Engineer: The target is a DUF1436 family protein: MSKSKNILIRKNKDVIVITYFLQGLLSMSDPEQKPIFLPVDVDDKVLGESVKEALLKSREIPLDEFYKIFNSGEVQLFSKKIEQQLQEHFGYKSRKAIYNTMDFLSVDMEEVFSIVPNHQDSLDGYTAVKKKDGTAIEFEYSLEISDEELGMKIREAFKYCTSIYRK

The starting binder is a nanobody: EVQLVESGGGLVQPGGSLRLSCAASGFTFKILLDYWVRQAPGKGLEWVSEIDADNGRIKYPDSVKGRFTISRDNAKNTLYLQMNSLRPEDTAVYYCAKIVRVTSGEPKEYRGQGTLVTVSS

This is the structural model for those sequences.
Amino acid sequence: MSKSKNILIRKNKDVIVITYFLQGLLSMSDPEQKPIFLPVDVDDKVLGESVKEALLKSREIPLDEFYKIFNSGEVQLFSKKIEQQLQEHFGYKSRKAIYNTMDFLSVDMEEVFSIVPNHQDSLDGYTAVKKKDGTAIEFEYSLEISDEELGMKIREAFKYCTSIYRK
Amino acid sequence: EVQLVESGGGLVQPGGSLRLSCAASGFTFKILLDYWVRQAPGKGLEWVSEIDADNGRIKYPDSVKGRFTISRDNAKNTLYLQMNSLRPEDTAVYYCAKIVRVTSGEPKEYRGQGTLVTVSS
């Protein structure tokens, strides 16, 4: 079960949140690693550095460990803690207020960086934005890309994200 | 009622082939993953194959790659595992499974009762 390293980047009007992933049967949040929280106007170099750091700390896990974590409820609790932190810090009155302006990017690292803009299909649910032929929109960049340029490409990719909550 | 029912197991000689079927019923949830796992006597579960429900990508571990083929017939709501060039070490109970997103938003795994495959002279 060899899988590429991957992360999720979420951005709403107030904050960028980068989540480390465990790669098992599915990719899921790593409940043992605190997310990276960045201001939306963070410098491109810092954004790119943060994305690379998160990808390097992403890890593949064996099946037994996947089931233990998957069945424990830890991932769900971790997600609720993030939502609670955002509600407390920014004054959101509901889960909907967190997610109404949110965009989701998937980033994979294997032979290249692969950036996939997502379509928000529920408050915290997403799927890849599809081209007319049914395949995902995917941007690929050399692993030698600079931190600053990667940060610029991440911001550019966010422009392709879509949502059932926004036109 | 949600059900997964495996069939097609049995006794086969080394080098032989079997096709396992998994009939699904009662699923109204969003499917995230269709997959097969197996459990050899006295051992833990081992992943055998999967289909990602979002992008349709299929993956196999090296132990079965080239010998096993997963497929899905959506019209019949049935998952298949074609097993060729079978070896004694493939002897196991084979389970089909799905990971789904239930109404509350939490993922959940459903697994069938299993079908026994014995590869022996």

How does it sit?

Analyst: With each chain numbered sequentially, not by an antibody scheme, binder L32, L33, Y35, W47 and I99 gather around target L25 and L26. I99 also reaches F66 and F70 on a target helix, where Y67 hydrogen-bonds to binder Y35. Binder K30, E50 and D54 form salt bridges with target D121, K3 and K130, respectively. All structures and binding effects here come from computation, not experiment.

Engineer: How does I99W stack up against the start, our first reference?

Analyst: Behind it in predicted binding. This CDR3 isoleucine nestles among target L25, L26, F66 and F70. The variant cannot be placed reliably, but tryptophan is plausibly too bulky for that hydrophobic patch.

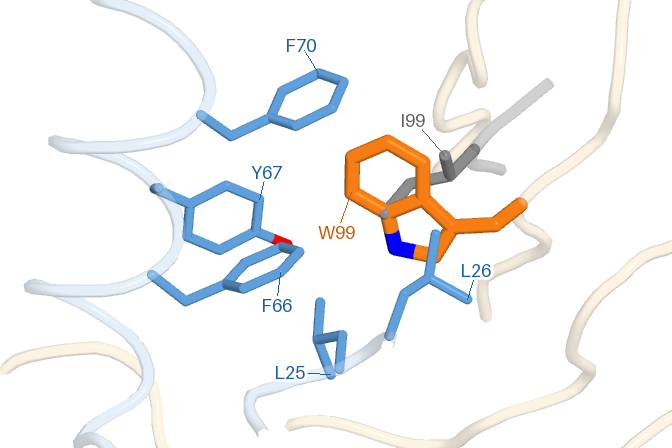
I99W beside target L25, L26, F66, Y67 and F70, with the old side chain gray, the new one orange and target residues blue. Dashes in these pictures mark polar contacts in a single prediction; the text goes by what most predictions agree on, which may be fewer bonds.

Engineer: What consequence does E106D have?

Analyst: Binding is predicted to weaken. The CDR3 glutamate rests against target Q76. Aspartate keeps the charge but is shorter, so reach may matter, though its placement is uncertain.

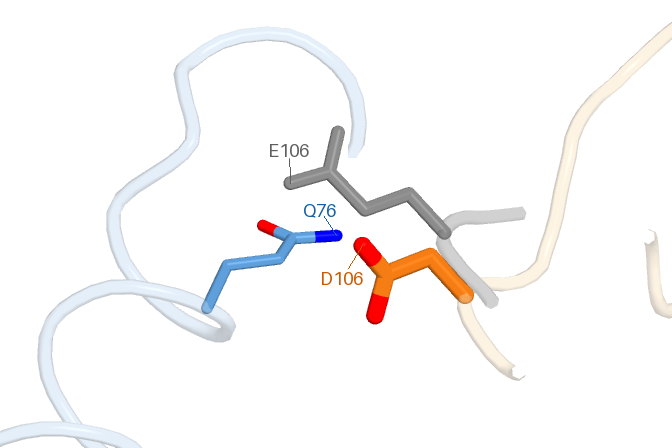
E106D beside target Q76.

Engineer: Could P107K weaken the interaction?

Analyst: Unlikely; it is expected to strengthen it, and this variant becomes the reference. Both residues lie against target F70, so the contacts don't explain the gain. Replacing the rigid proline may let CDR3 settle more comfortably.

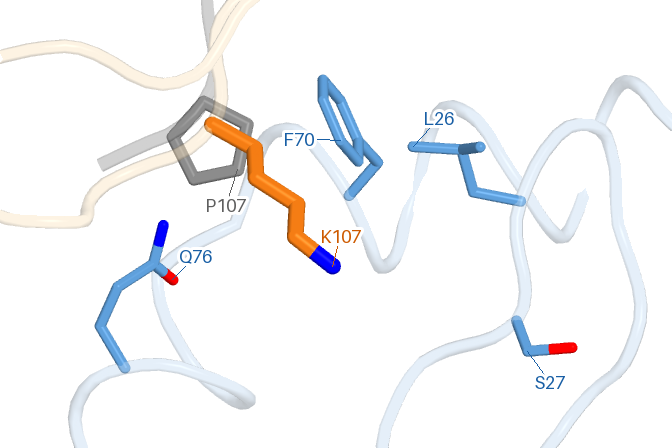
P107K with target L26, S27, F70 and Q76.

Engineer: Does the D54E variant bind less or more avidly than the reference?

Analyst: Far less avidly, by prediction. In CDR2, aspartate touches target T127, hydrogen-bonds to the A128 backbone and pairs with K130. Glutamate only grazes T127, suggesting that its extra length spoils a close fit. New hydrogen bonds from binder S104 to target S122 and D124 don't compensate.

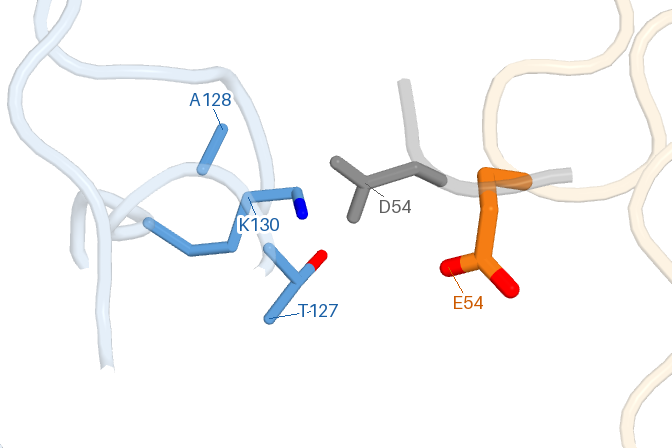
D54E with target T127, A128 and K130.

Engineer: After K30E, does the binder attach better?

Analyst: No, it is modelled as attaching much less well, with no dependable pose. In the reference, this CDR1 lysine only brushes target D121 and T127, but a glutamate there could be repelled by D121.

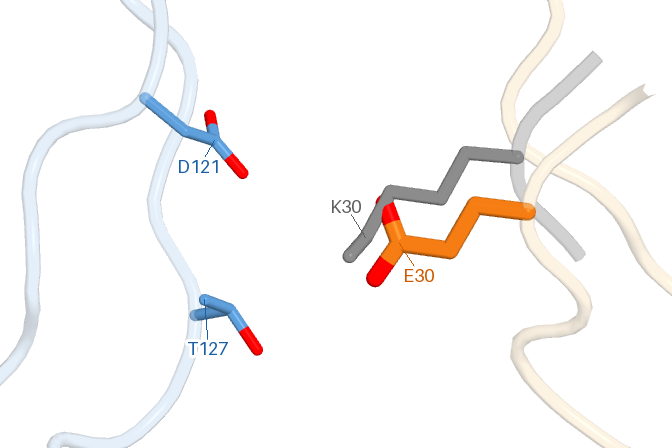
K30E near target D121 and T127.

Engineer: How does L33F compare with the reference?

Analyst: Far behind in predicted binding. The CDR1 leucine lies against target L25 and L26. Phenylalanine is also hydrophobic, but its larger, flat ring may not fit; the variant's geometry is too uncertain to say.

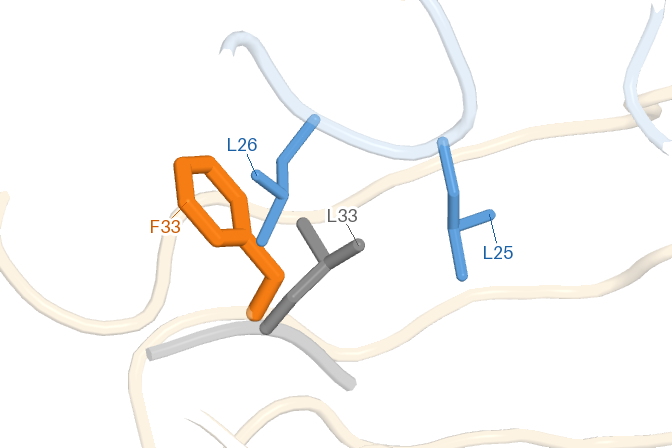
L33F beside target L25 and L26.

Engineer: What does R57S do to binding?

Analyst: Computed binding becomes much weaker. The CDR2 arginine only skims target E138, and serine makes no lasting contact. Elsewhere, binder D54 loses its hydrogen bond to the target A128 backbone, and binder I99 loses contact with target F66. Arginine may therefore help hold the wider interface in position.

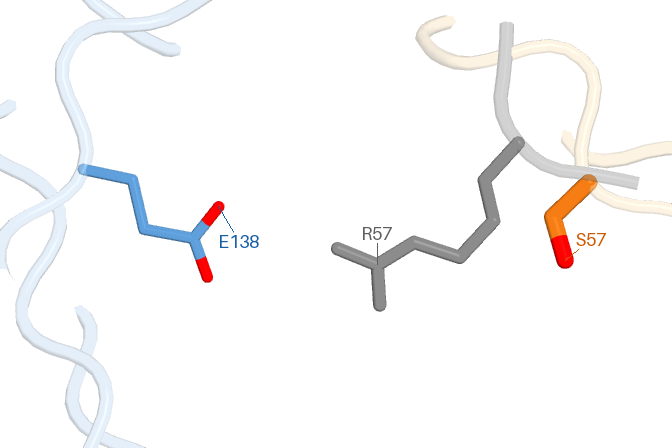
R57S near target E138.

Engineer: Could K30Y with D54Q weaken the interaction?

Analyst: Yes, the prediction is a large weakening. The pair removes the positive charge near target D121 and the negative charge paired with target K130. No trustworthy pose emerges, and neither mutation can be blamed alone.

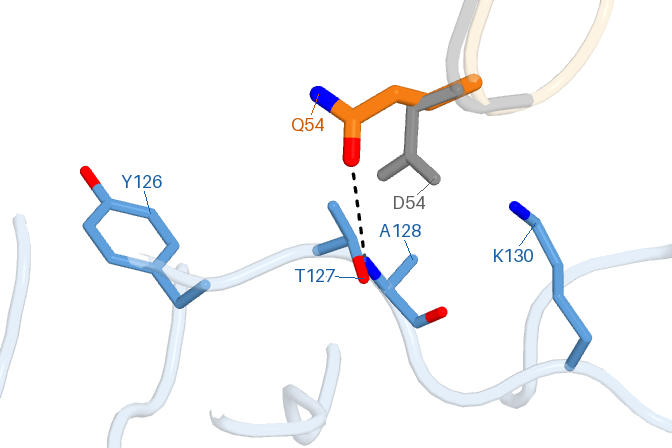
D54Q with target Y126, T127, A128 and K130.

Engineer: Does the S104D variant bind less or more avidly?

Analyst: More avidly, as modelled, so S104D joins P107K in the reference. The CDR3 serine has no steady partner. Aspartate forms a salt bridge with target R95 and settles against the target loop at L123 and D124, hydrogen-bonding to its backbone. A short carboxylate seems well suited to serving both sites.

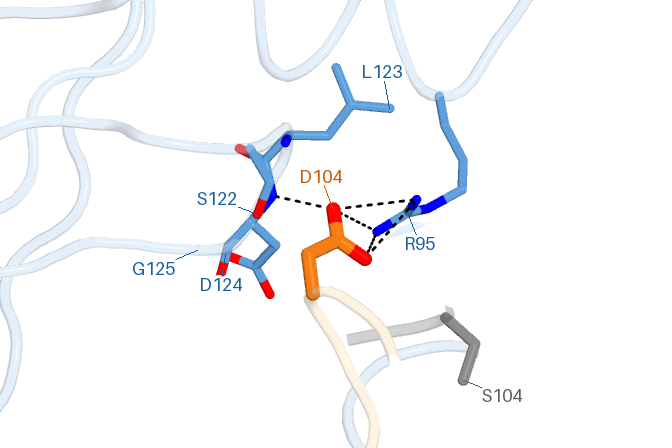
S104D with target R95 and S122 through G125, the old binder laid onto the new pose.

Engineer: Does Y35N make the binder attach better?

Analyst: No, predicted attachment is far poorer. The CDR1 tyrosine leans on target L25 and hydrogen-bonds to target Y67. Asparagine can hydrogen-bond too, but probably lacks the reach and surface for these jobs. Its position is unresolved.

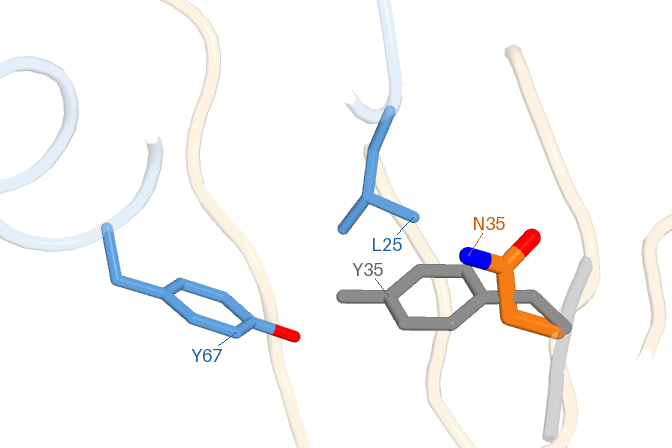
Y35N with target L25 and Y67, the variant laid onto the earlier design's pose.

Engineer: How does E50Y with D54I stack up?

Analyst: Behind the reference in computed binding. In CDR2, position 50 trades a hydrogen bond to the target M1 backbone for a glancing contact with L25. Isoleucine at 54 still touches target T127, but cannot keep the hydrogen bonds to T127 and A128 or the K130 salt bridge. Lost polar contacts are a likely cause, though the mutations aren't separated.

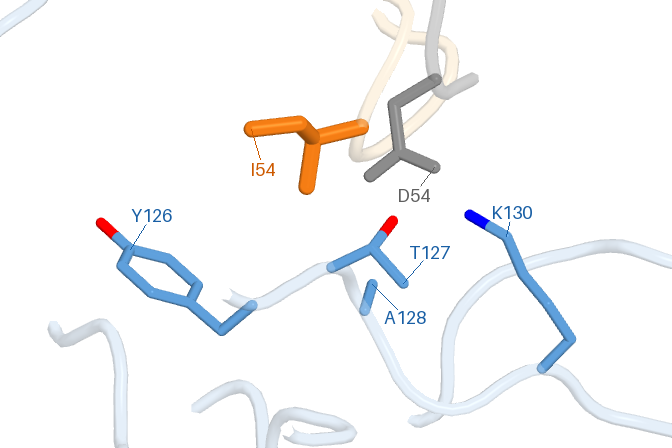
D54I with target Y126, T127, A128 and K130.

Engineer: What follows from R101Y?

Analyst: Binding is expected to become much weaker. The CDR3 arginine forms a salt bridge with target D121. Tyrosine instead hydrogen-bonds to target D124, while binder D104 loses its hold on that residue. A neutral ring apparently sacrifices the charge pair and disturbs a neighbour.

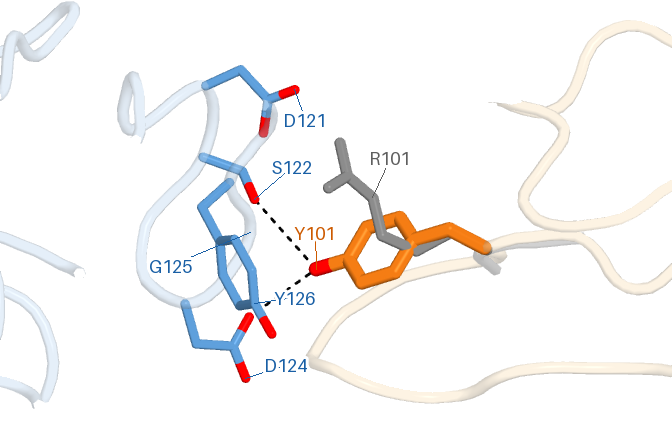
R101Y with target D121, S122, D124, G125 and Y126.

Engineer: Could E50L with G105R weaken the interaction?

Analyst: Unlikely; the pair is predicted to strengthen it, and both enter the reference. Leucine at 50 gives up the hydrogen bond to target M1 and only lightly meets M1 and L25. In CDR3, glycine at 105 hardly reaches target Q76, whereas arginine lies along Q76, K80 and R95 and forms a salt bridge with E83. Those contacts may outweigh repulsion from the positive K80 and R95, but neither mutation is isolated.

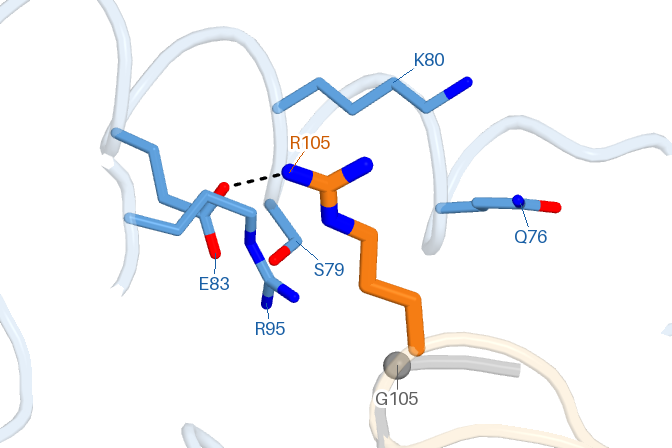
G105R with target Q76, S79, K80, E83 and R95.

Engineer: After D104S with K107L, does the binder attach better?

Analyst: No, far less well, by prediction. Serine keeps only a hydrogen bond to target R95, losing the salt bridge and the hold on D124. Leucine at 107 touches target F70, as lysine does. Binder I99 also loses target L25, and binder R101 its salt bridge with D121. The earlier gain from S104D suggests that reversing it contributes, but K107L may too.

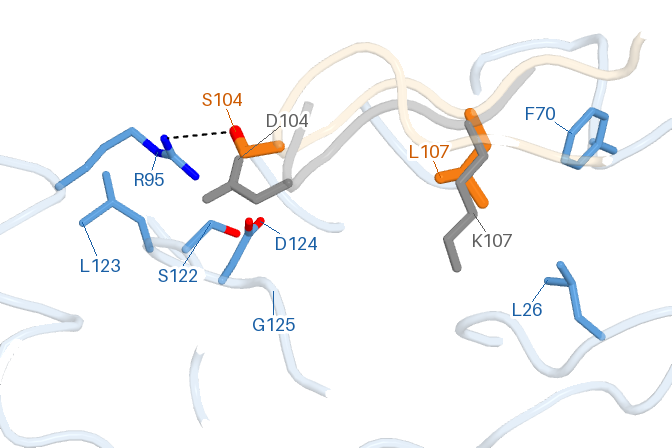
D104S and K107L with target L26, F70, R95 and S122 through G125.

Engineer: Does the R101K variant bind less or more avidly?

Analyst: Less avidly, as computed. Lysine keeps the salt bridge with target D121 and adds a hydrogen bond to S122. Binder R105 gains contact with target S79, while binder D54 no longer rests on target T127. These mixed changes don't clearly explain the loss, but positive charge alone seems insufficient.

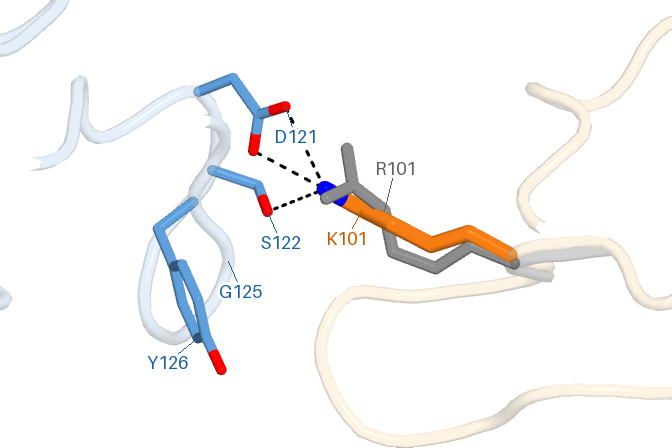
R101K with target D121, S122, G125 and Y126.

Engineer: Which design is best overall?

Analyst: The one carrying E50L, S104D, G105R and P107K. It has a confidently modelled interface and far better predicted binding than the start: EVQLVESGGGLVQPGGSLRLSCAASGFTFKILLDYWVRQAPGKGLEWVSLIDADNGRIKYPDSVKGRFTISRDNAKNTLYLQMNSLRPEDTAVYYCAKIVRVTDREKKEYRGQGTLVTVSS

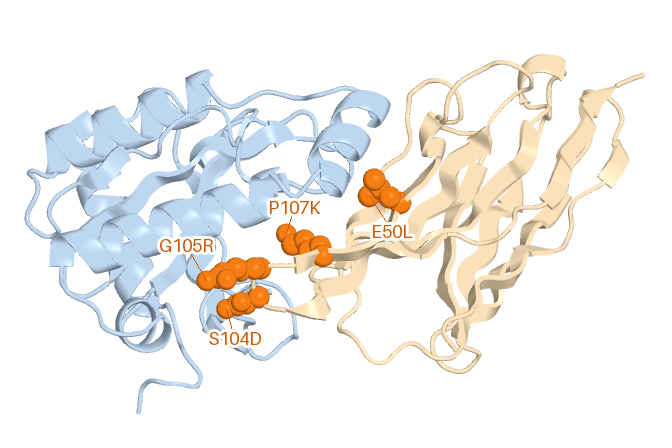
The final complex, with the target pale blue, the binder pale orange and side chains that differ from the start as orange spheres.

Engineer: What does this target want from a binder?

Analyst: The predictions favor a closely fitted hydrophobic centre. Binder L33 and I99 supply branched aliphatic side chains over target L25 and L26, with I99 extending to F66 and F70, while Y35 supplies a ring for L25 and a hydrogen bond to Y67.

Around that centre, they favor charges of a particular shape: aspartate at 54 for target K130 and the A128 backbone, arginine at 101 for D121, and aspartate at 104 for R95 and the D124 backbone. They also favor lysine at binder 30 and 107, arginine at 57, and leucine at 50 together with arginine at 105, which reaches target E83.

They disfavor bulky aromatics at 33 and 99, tyrosine at 101, reversed charge at 30, and shortening 35 or 57. Even D54E, E106D and R101K lower predicted binding, so keeping a charge is no guarantee when the side chain's length or shape changes.